Student: How does the starting design, an 88-residue minibinder, sit on its target, an archaeal lipoate-protein ligase?

Target: MLGKSVYKVPDGKLLKISLEFQGEKIISVKITGDFFLYPEEGIEAIEKSLSGKKLDRKLIAGEVSRAVQKNSIELFGISAEGIAEGVLLAGGAAK

Starting design: SEEIKIKIKLKGKPYYLYFDRDSDLSSLVEVIKEILNYLAKKVGGNRKELLIILSQILANLRDAGFDEEFIEKISEEIQKFIEEIFSQ

The two are predicted to dock like this:
């Protein structure tokens, strides 16, 4: 199943999620929007960390936080909680 | 959707800014404020350095096809923000 969300985080920044999933299992996530980060490949590391995980807000936020720590990512403009919300919104919008 | 990736550098460290082609003014302004505040407060960037970085960001947005009125509004908002950072 394919779902998309366009979400403005509380401070007005744009976050877009493209989600592929089956049942409650994430297959892939693409994260775009307005943000900044270091190192350059950090967003892909976050995206990869979500593959195979359950569509659950706490689990998704936890996986993003772990990926950020593991890969020494400095991420601004989007947060682990914002990503989790966007993914859930994309899952709920799937048809 | 088309991503715009901008590389800026301060004190030898690069930062990668991602902007969506479909973004509105408020979203872009808020991300730029956040990176400049971080560079000032945590990295130690001064007013001149932040203005140079702003100029680089605006040049990249212009190259990406944003119109001059949109860019000028971003410039105005961010210059005000830089002055606020260094007026404290």
């Amino acid at each position: 199943m394919l779902g998309k969300s366009v979400y403005k985080v509380p401070d007005g920044k744009l976050l877009k999620i493209s989600l592929e999933f089956q049942g409650e299992k994430i297959i892939s996530v693409k994260i775009t929007g307005d943000f900044f980060l270091y190192p350059e490949e950090g967003i892909e590391a976050i995206e990869k960390s979500l593959s195979g995980k359950k569509l659950d807000r706490k689990l998704i936020a936890g996986e993003v936080s772990r990926a950020v720590q593991k890969n020494s990512i400095e991420l601004f403009g989007i947060s682990a909680e914002g990503i989790a919300e966007g993914v859930l919104l994309a899952g709920g919008a799937a048809k | 959707s088309e991503e715009i990736k901008i590389k800026i550098k301060l004190k030898g460290k690069p930062y990668y800014l991602y902007f969506d082609r479909d973004s509105d003014l408020s979203s872009l302004v808020e991300v730029i404020k956040e990176i400049l505040n971080y560079l000032a407060k945590k990295v130690g960037g001064n007013r001149k350095e932040l203005l140079i970085i702003l100029s680089q960001i605006l040049a990249n947005l212009r190259d990406a096809g944003f119109d001059e009125e949109f860019i000028e509004k971003i410039s105005e908002e961010i210059q005000k923000f830089i002055e606020e950072i260094f007026s404290q």

Tutor: The binder's second strand pairs with a target strand, Tyr16 and Tyr18 making backbone hydrogen bonds to the target's Leu37 and Phe35. The binder's first helix lies against the target's Lys13, Phe36 and Phe76. Between strand and helix, the binder's Asp22 and Asp24 form salt bridges with the target's Lys16 and Lys8. All structures and binding effects here are computed estimates, untested by experiment.

Student: What does K41R do? The binder's Lys41, in the first helix, has no lasting contact with the target.

Tutor: Predicted binding is essentially unchanged, so the running best stays. Arginine makes no lasting contact either, and keeps the same charge.

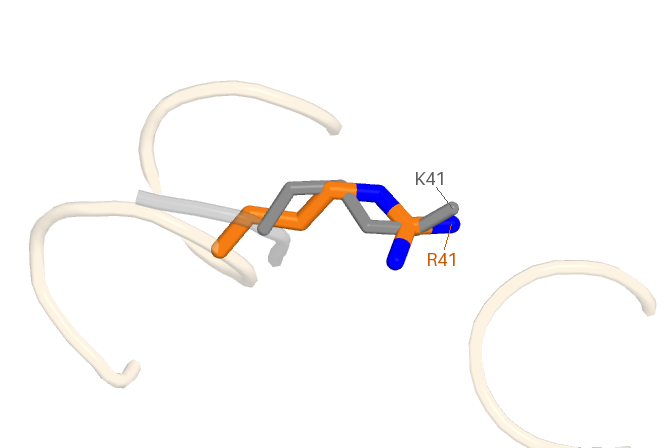
K41R, with no target residue near enough to draw; close-ups show the old side chain in gray, the new in orange and target residues in blue. Only one of the repeated predictions is pictured each time, with dashes for its possible hydrogen bonds; some don't hold up in repeat predictions, and the text doesn't count them.

Student: And D20E? Asp20, on the pairing strand, touches the target's Leu14 and Gly33, forms a salt bridge with Lys16 and hydrogen-bonds through the backbone to Asp34.

Tutor: It is predicted to boost binding and becomes the running best. Glu20 keeps those contacts and adds hydrogen bonds to the target's Thr32 and the backbone of Gly33. The extra methylene probably brings the carboxylate within their reach.

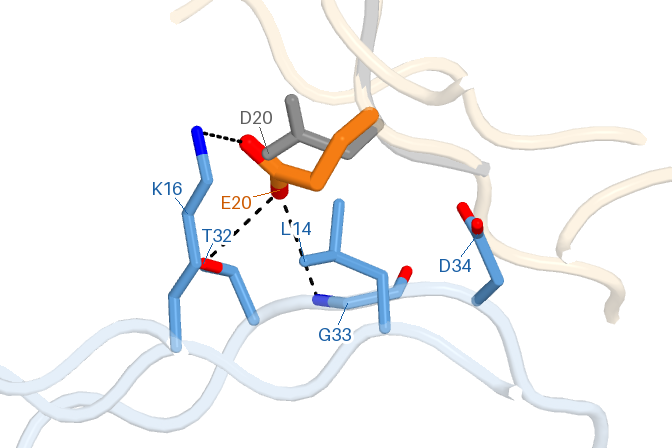
D20E with the target's Leu14, Lys16, Thr32, Gly33 and Asp34.

Student: What about Y18H? Tyr18 pairs with the backbone of the target's Phe35 and leans against Phe35 and Leu37.

Tutor: The modelled interaction gets stronger, and this replacement is carried forward too. His18 keeps the pairing and the Phe35 contact, gives up Leu37 and hydrogen-bonds to the target's Glu40. A smaller polar ring may suit this spot beside an acid.

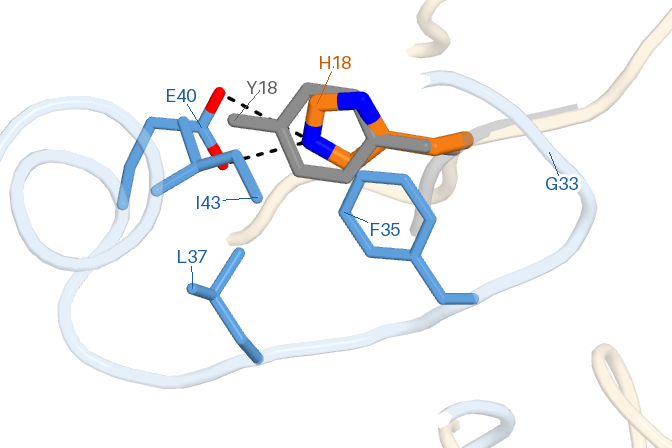
Y18H with the target's Gly33, Phe35, Leu37, Glu40 and Ile43.

Student: How does V31G fare? Val31, in the first helix, rests against the target's Asp34 and Phe35.

Tutor: Predicted binding is far weaker. Gly31 loses both contacts and only grazes the target's Lys13. Removing the side chain likely leaves a gap, and glycine also tends to loosen helices.

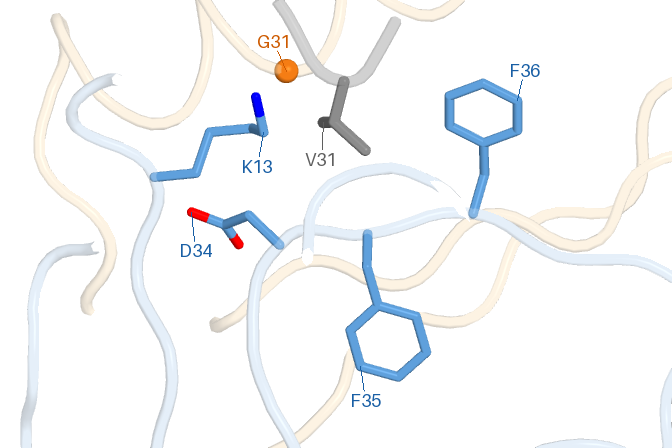
V31G with the target's Lys13, Asp34, Phe35 and Phe36.

Student: And S23K? Ser23, in the loop after the pairing strand, hydrogen-bonds to the target's Asp34.

Tutor: This candidate is much less likely to bind, by the model. Lys23 forms a salt bridge with that aspartate, but the binder's His18 and Glu20 lose their hydrogen bonds to the target's Glu40 and Thr32. The long side chain may crowd the loop and shift the strand.

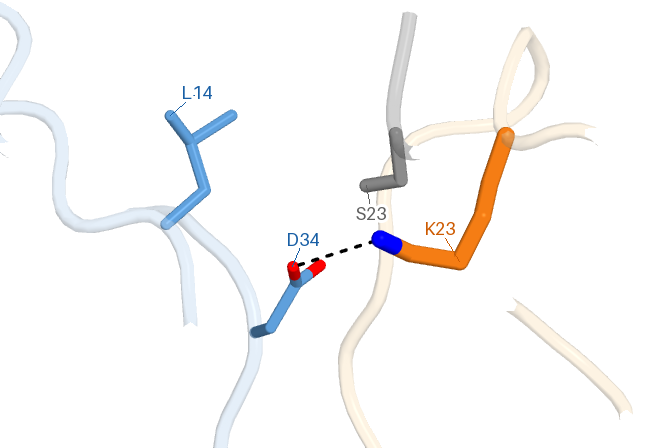
S23K with the target's Leu14 and Asp34.

Student: What if S23L replaces that same hydrogen-bonding serine?

Tutor: It is predicted to bind far worse, and the model cannot place the binder reliably. Leucine is bulkier and cannot hydrogen-bond to the target's Asp34 through its side chain, either of which could matter.

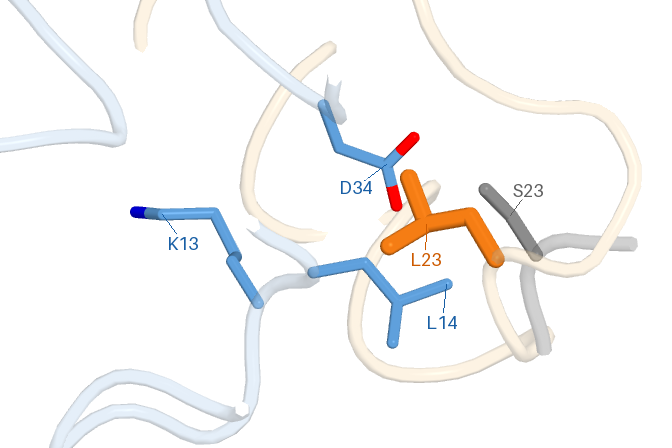
S23L laid onto the earlier design's pose, with the target's Lys13, Leu14 and Asp34.

Student: What about V31Y+I35V? In the first helix, Val31 meets the target's Asp34 and Phe35, and Ile35 meets its Phe36.

Tutor: The pair is predicted to diminish binding sharply. Tyr31 touches the target's Phe35 and hydrogen-bonds to the backbone of Phe35 and Phe36, while Val35 still reaches Phe36. The binder's His18 and Glu20 lose hydrogen bonds, so tyrosine may be wedging the partners apart, though its effect cannot be separated from that of I35V.

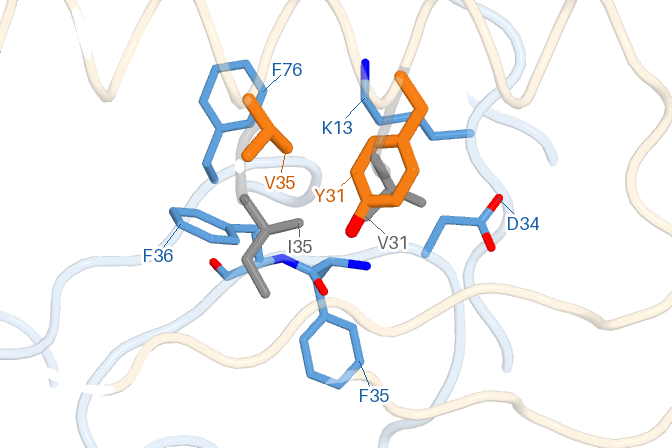
V31Y+I35V with the target's Lys13, Asp34, Phe35, Phe36 and Phe76.

Student: And L17D+S27P? Leu17, on the pairing strand, just brushes the target's Phe35, and Ser27, in the first helix, hydrogen-bonds to the target's Asp34.

Tutor: Predicted binding is much weaker, with no dependable placement for the binder. Aspartate puts a charge near aromatic rings, while proline removes a hydroxyl and can distort a helix. Either or both could be responsible.

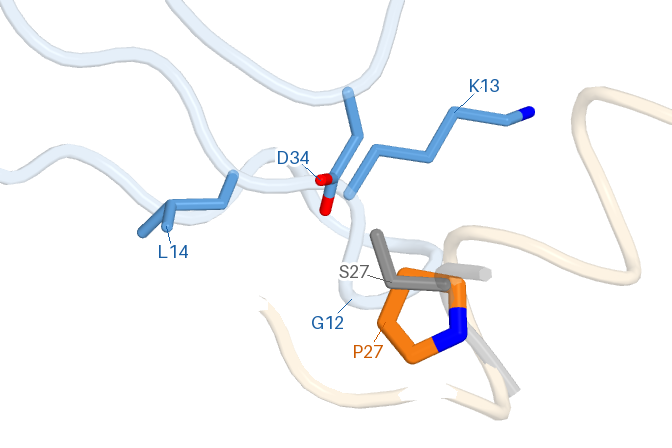
S27P with the target's Gly12, Lys13, Leu14 and Asp34.

Student: How does E20N do? Glu20 has the salt bridge to the target's Lys16 and hydrogen bonds to Thr32, Gly33 and Asp34.

Tutor: It is predicted to bind worse. Asn20 still touches Lys16 but loses the bridge and those bonds. Being shorter and neutral, it probably lacks both the reach and the charge that suit this site.

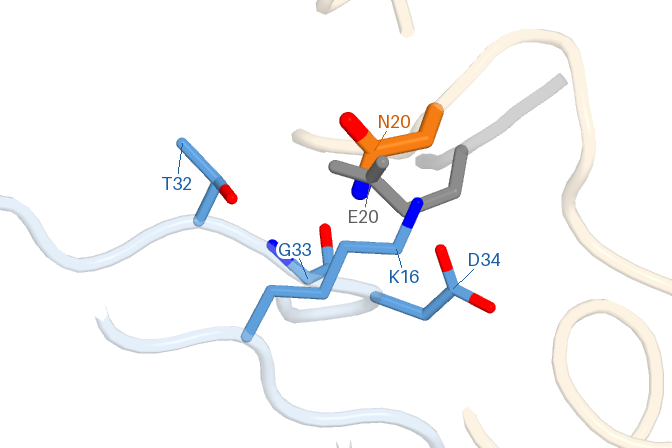
E20N with the target's Lys16, Thr32, Gly33 and Asp34.

Student: What about E3L? Glu3, on the binder's first strand, lies against the target's Thr32.

Tutor: The modelled interaction gets far weaker. Leu3 only skims the target's Gly33, and the binder's Lys5 and His18 lose their links to the target's Glu40. An acid may be preferred near the target's Lys30, which Glu3 bridges in the starting design, but the contacts don't fully explain so large a drop.

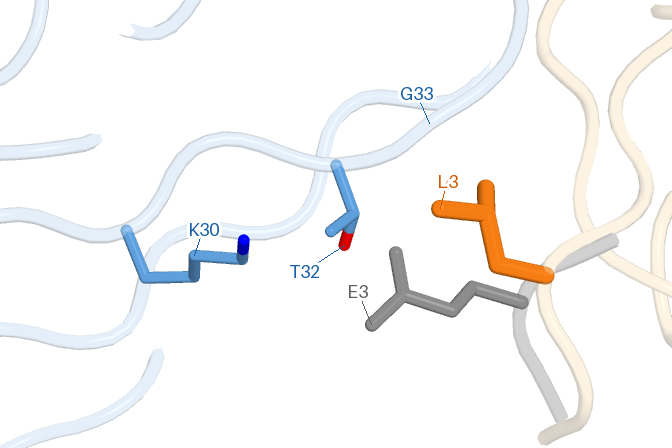
E3L with the target's Lys30, Thr32 and Gly33.

Student: And S23W, at the serine that bonds to the target's Asp34?

Tutor: The candidate is far less likely to bind, by the model, and its position on the target is uncertain. As with lysine and leucine, the side chain is plausibly too large for this loop.

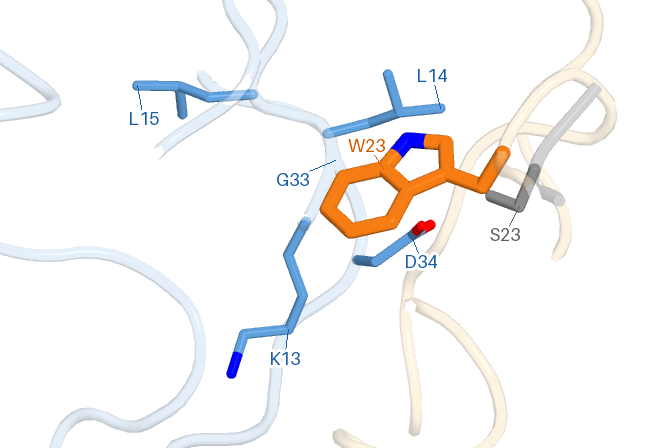
S23W laid onto the earlier design's pose, with the target's Lys13, Leu14, Leu15, Gly33 and Asp34.

Student: What does L17V+S23E do? Leu17 lightly touches the target's Phe35, and Ser23 has its hydrogen bond to the target's Asp34.

Tutor: It is predicted to diminish binding greatly. Val17 contacts the target's Phe36, while Glu23 presses its negative charge close to the target's Asp34. Repulsion and crowding there would fit the other results at position 23, but valine's share is unknown.

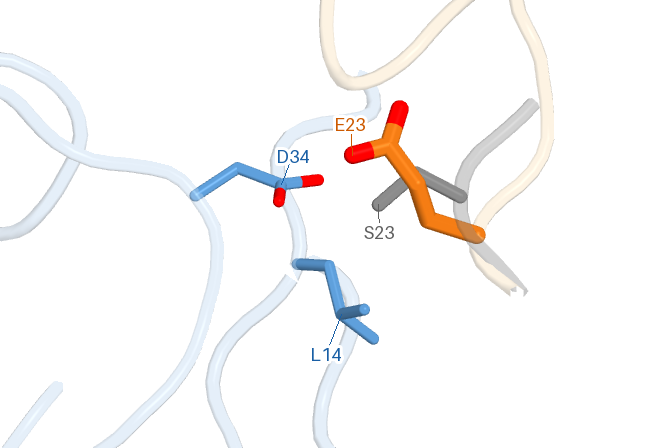
S23E with the target's Leu14 and Asp34.

Student: How about F19L+E34D? Phe19, on the pairing strand, bonds to the backbone of the target's Gly33 and touches its Asp34. The binder's Glu34, in the first helix, bridges to the target's Lys13, touches Phe76, bonds to the backbone of Gly77 and lies near the like-charged Asp11.

Tutor: Predicted binding is far stronger, making this the running best. Leu19 only grazes the target's Gly33 and Asp34. The binder's new Asp34 keeps the salt bridge and remains near Asp11, but loses Phe76 and Gly77. Elsewhere, the binder's Glu3 and Lys13 regain salt bridges to the target's Lys30 and Glu74, while His18 loses its bond to Glu40.

Student: Do those regained bridges explain it?

Tutor: Not alone, since both also appear with V31G. Smaller side chains may let the binder settle better, but the contacts don't establish that, and neither replacement can be credited separately.

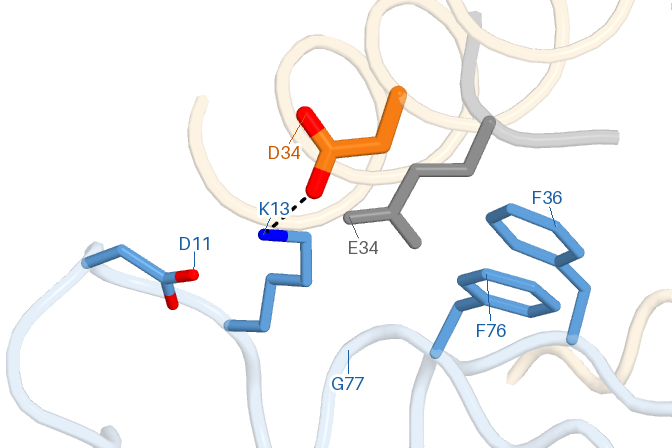
E34D with the target's Asp11, Lys13, Phe36, Phe76 and Gly77.

Student: And K13F+E20Y? The binder's Lys13, on the pairing strand, touches the target's Tyr38 and bridges to Glu74. Glu20 bridges to the target's Lys16 and bonds to Thr32.

Tutor: This candidate is predicted to bind worse. Phe13 makes no lasting contact. Tyr20 lies against the target's Lys16, Thr32 and Gly33 and makes backbone hydrogen bonds, but both original salt bridges are gone, as is the one from the binder's Asp22 to Lys16. Lost charge pairing is a likely cause, with each replacement's part unresolved.

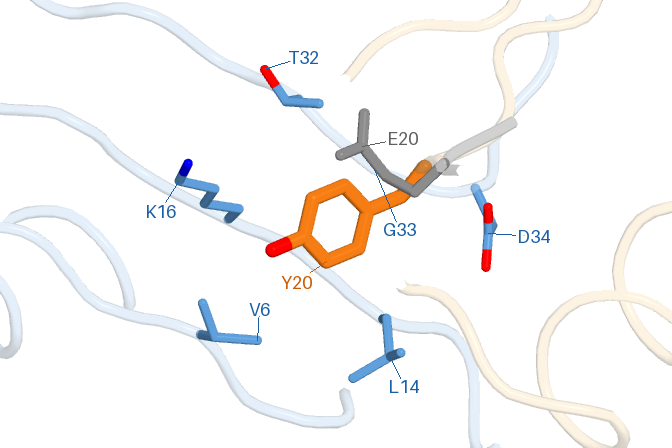
E20Y with the target's Val6, Leu14, Lys16, Thr32, Gly33 and Asp34.

Student: What about I35L, where Ile35 rests on the target's Phe36?

Tutor: The modelled interaction is about the same, so the running best stands. Leu35 also meets Phe36, suggesting that either hydrophobic shape can cover the ring.

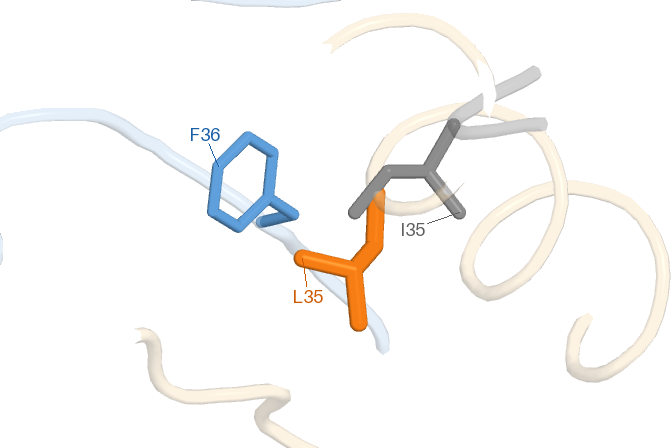
I35L with the target's Phe36.

Student: And L17E? In the running best, Leu17 sits against the target's Phe36.

Tutor: Predicted binding is far weaker, and the model finds no reliable arrangement of the two chains. Burying a charge against an aromatic ring is probably costly, which also fits the candidate containing L17D.

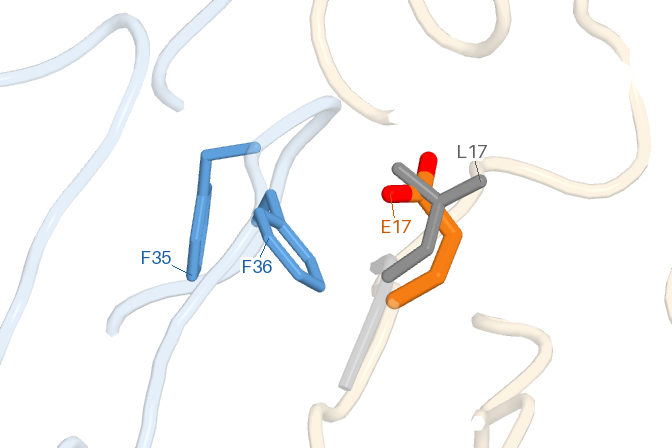
L17E with the target's Phe35 and Phe36.

Student: How does Y15F fare? Tyr15, on the pairing strand, touches the target's Phe36, Tyr38 and Phe76 and hydrogen-bonds to Glu74.

Tutor: Predicted binding hardly changes, and the replacement is not kept. Phe15 still meets the target's Phe36 and Tyr38 but loses Phe76 and Glu74, while the binder's His18 regains its bond to Glu40. The hydroxyl seems dispensable.

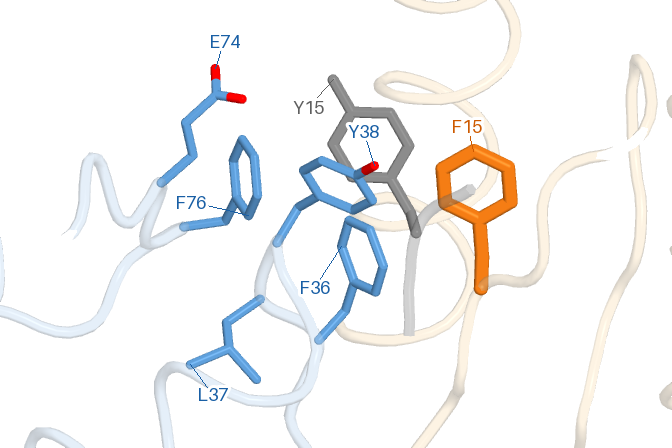
Y15F with the target's Phe36, Leu37, Tyr38, Glu74 and Phe76.

Student: Which design comes out best overall?

Tutor: The one carrying Y18H+F19L+D20E+E34D. It is predicted to bind far better than the starting design, and its interface is modelled with confidence.

Final design: SEEIKIKIKLKGKPYYLHLERDSDLSSLVEVIKDILNYLAKKVGGNRKELLIILSQILANLRDAGFDEEFIEKISEEIQKFIEEIFSQ

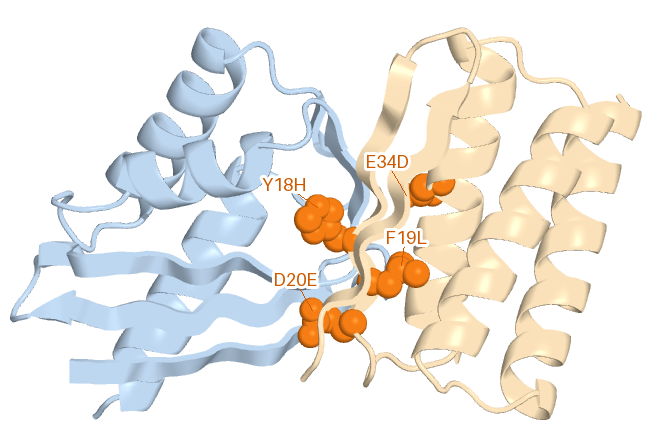
The final complex, with the target in pale blue, the binder in pale orange and side chains that differ from the start as orange spheres.

Student: So what does this target want from a binder?

Tutor: The predictions favor a strand that pairs with the target's Phe35 and Leu37 through binder positions 18 and 16, with histidine preferred to tyrosine at 18. They favor hydrophobic cover for the target's Phe36: an aromatic ring at binder position 15, leucine at 17, and isoleucine or leucine at 35, with a compact valine nearby at 31.

Around that patch, they favor glutamates at binder positions 3 and 20, facing the target's Lys30 and Lys16, and a small serine at 23 to hydrogen-bond with the target's Asp34. Leucine at 19 and aspartate at 34 are favored as a pair.

They argue against an acid at binder position 17, glycine at 31, removing the charge at 3 or 20, and bulky side chains at 23, even one that offers a new salt bridge.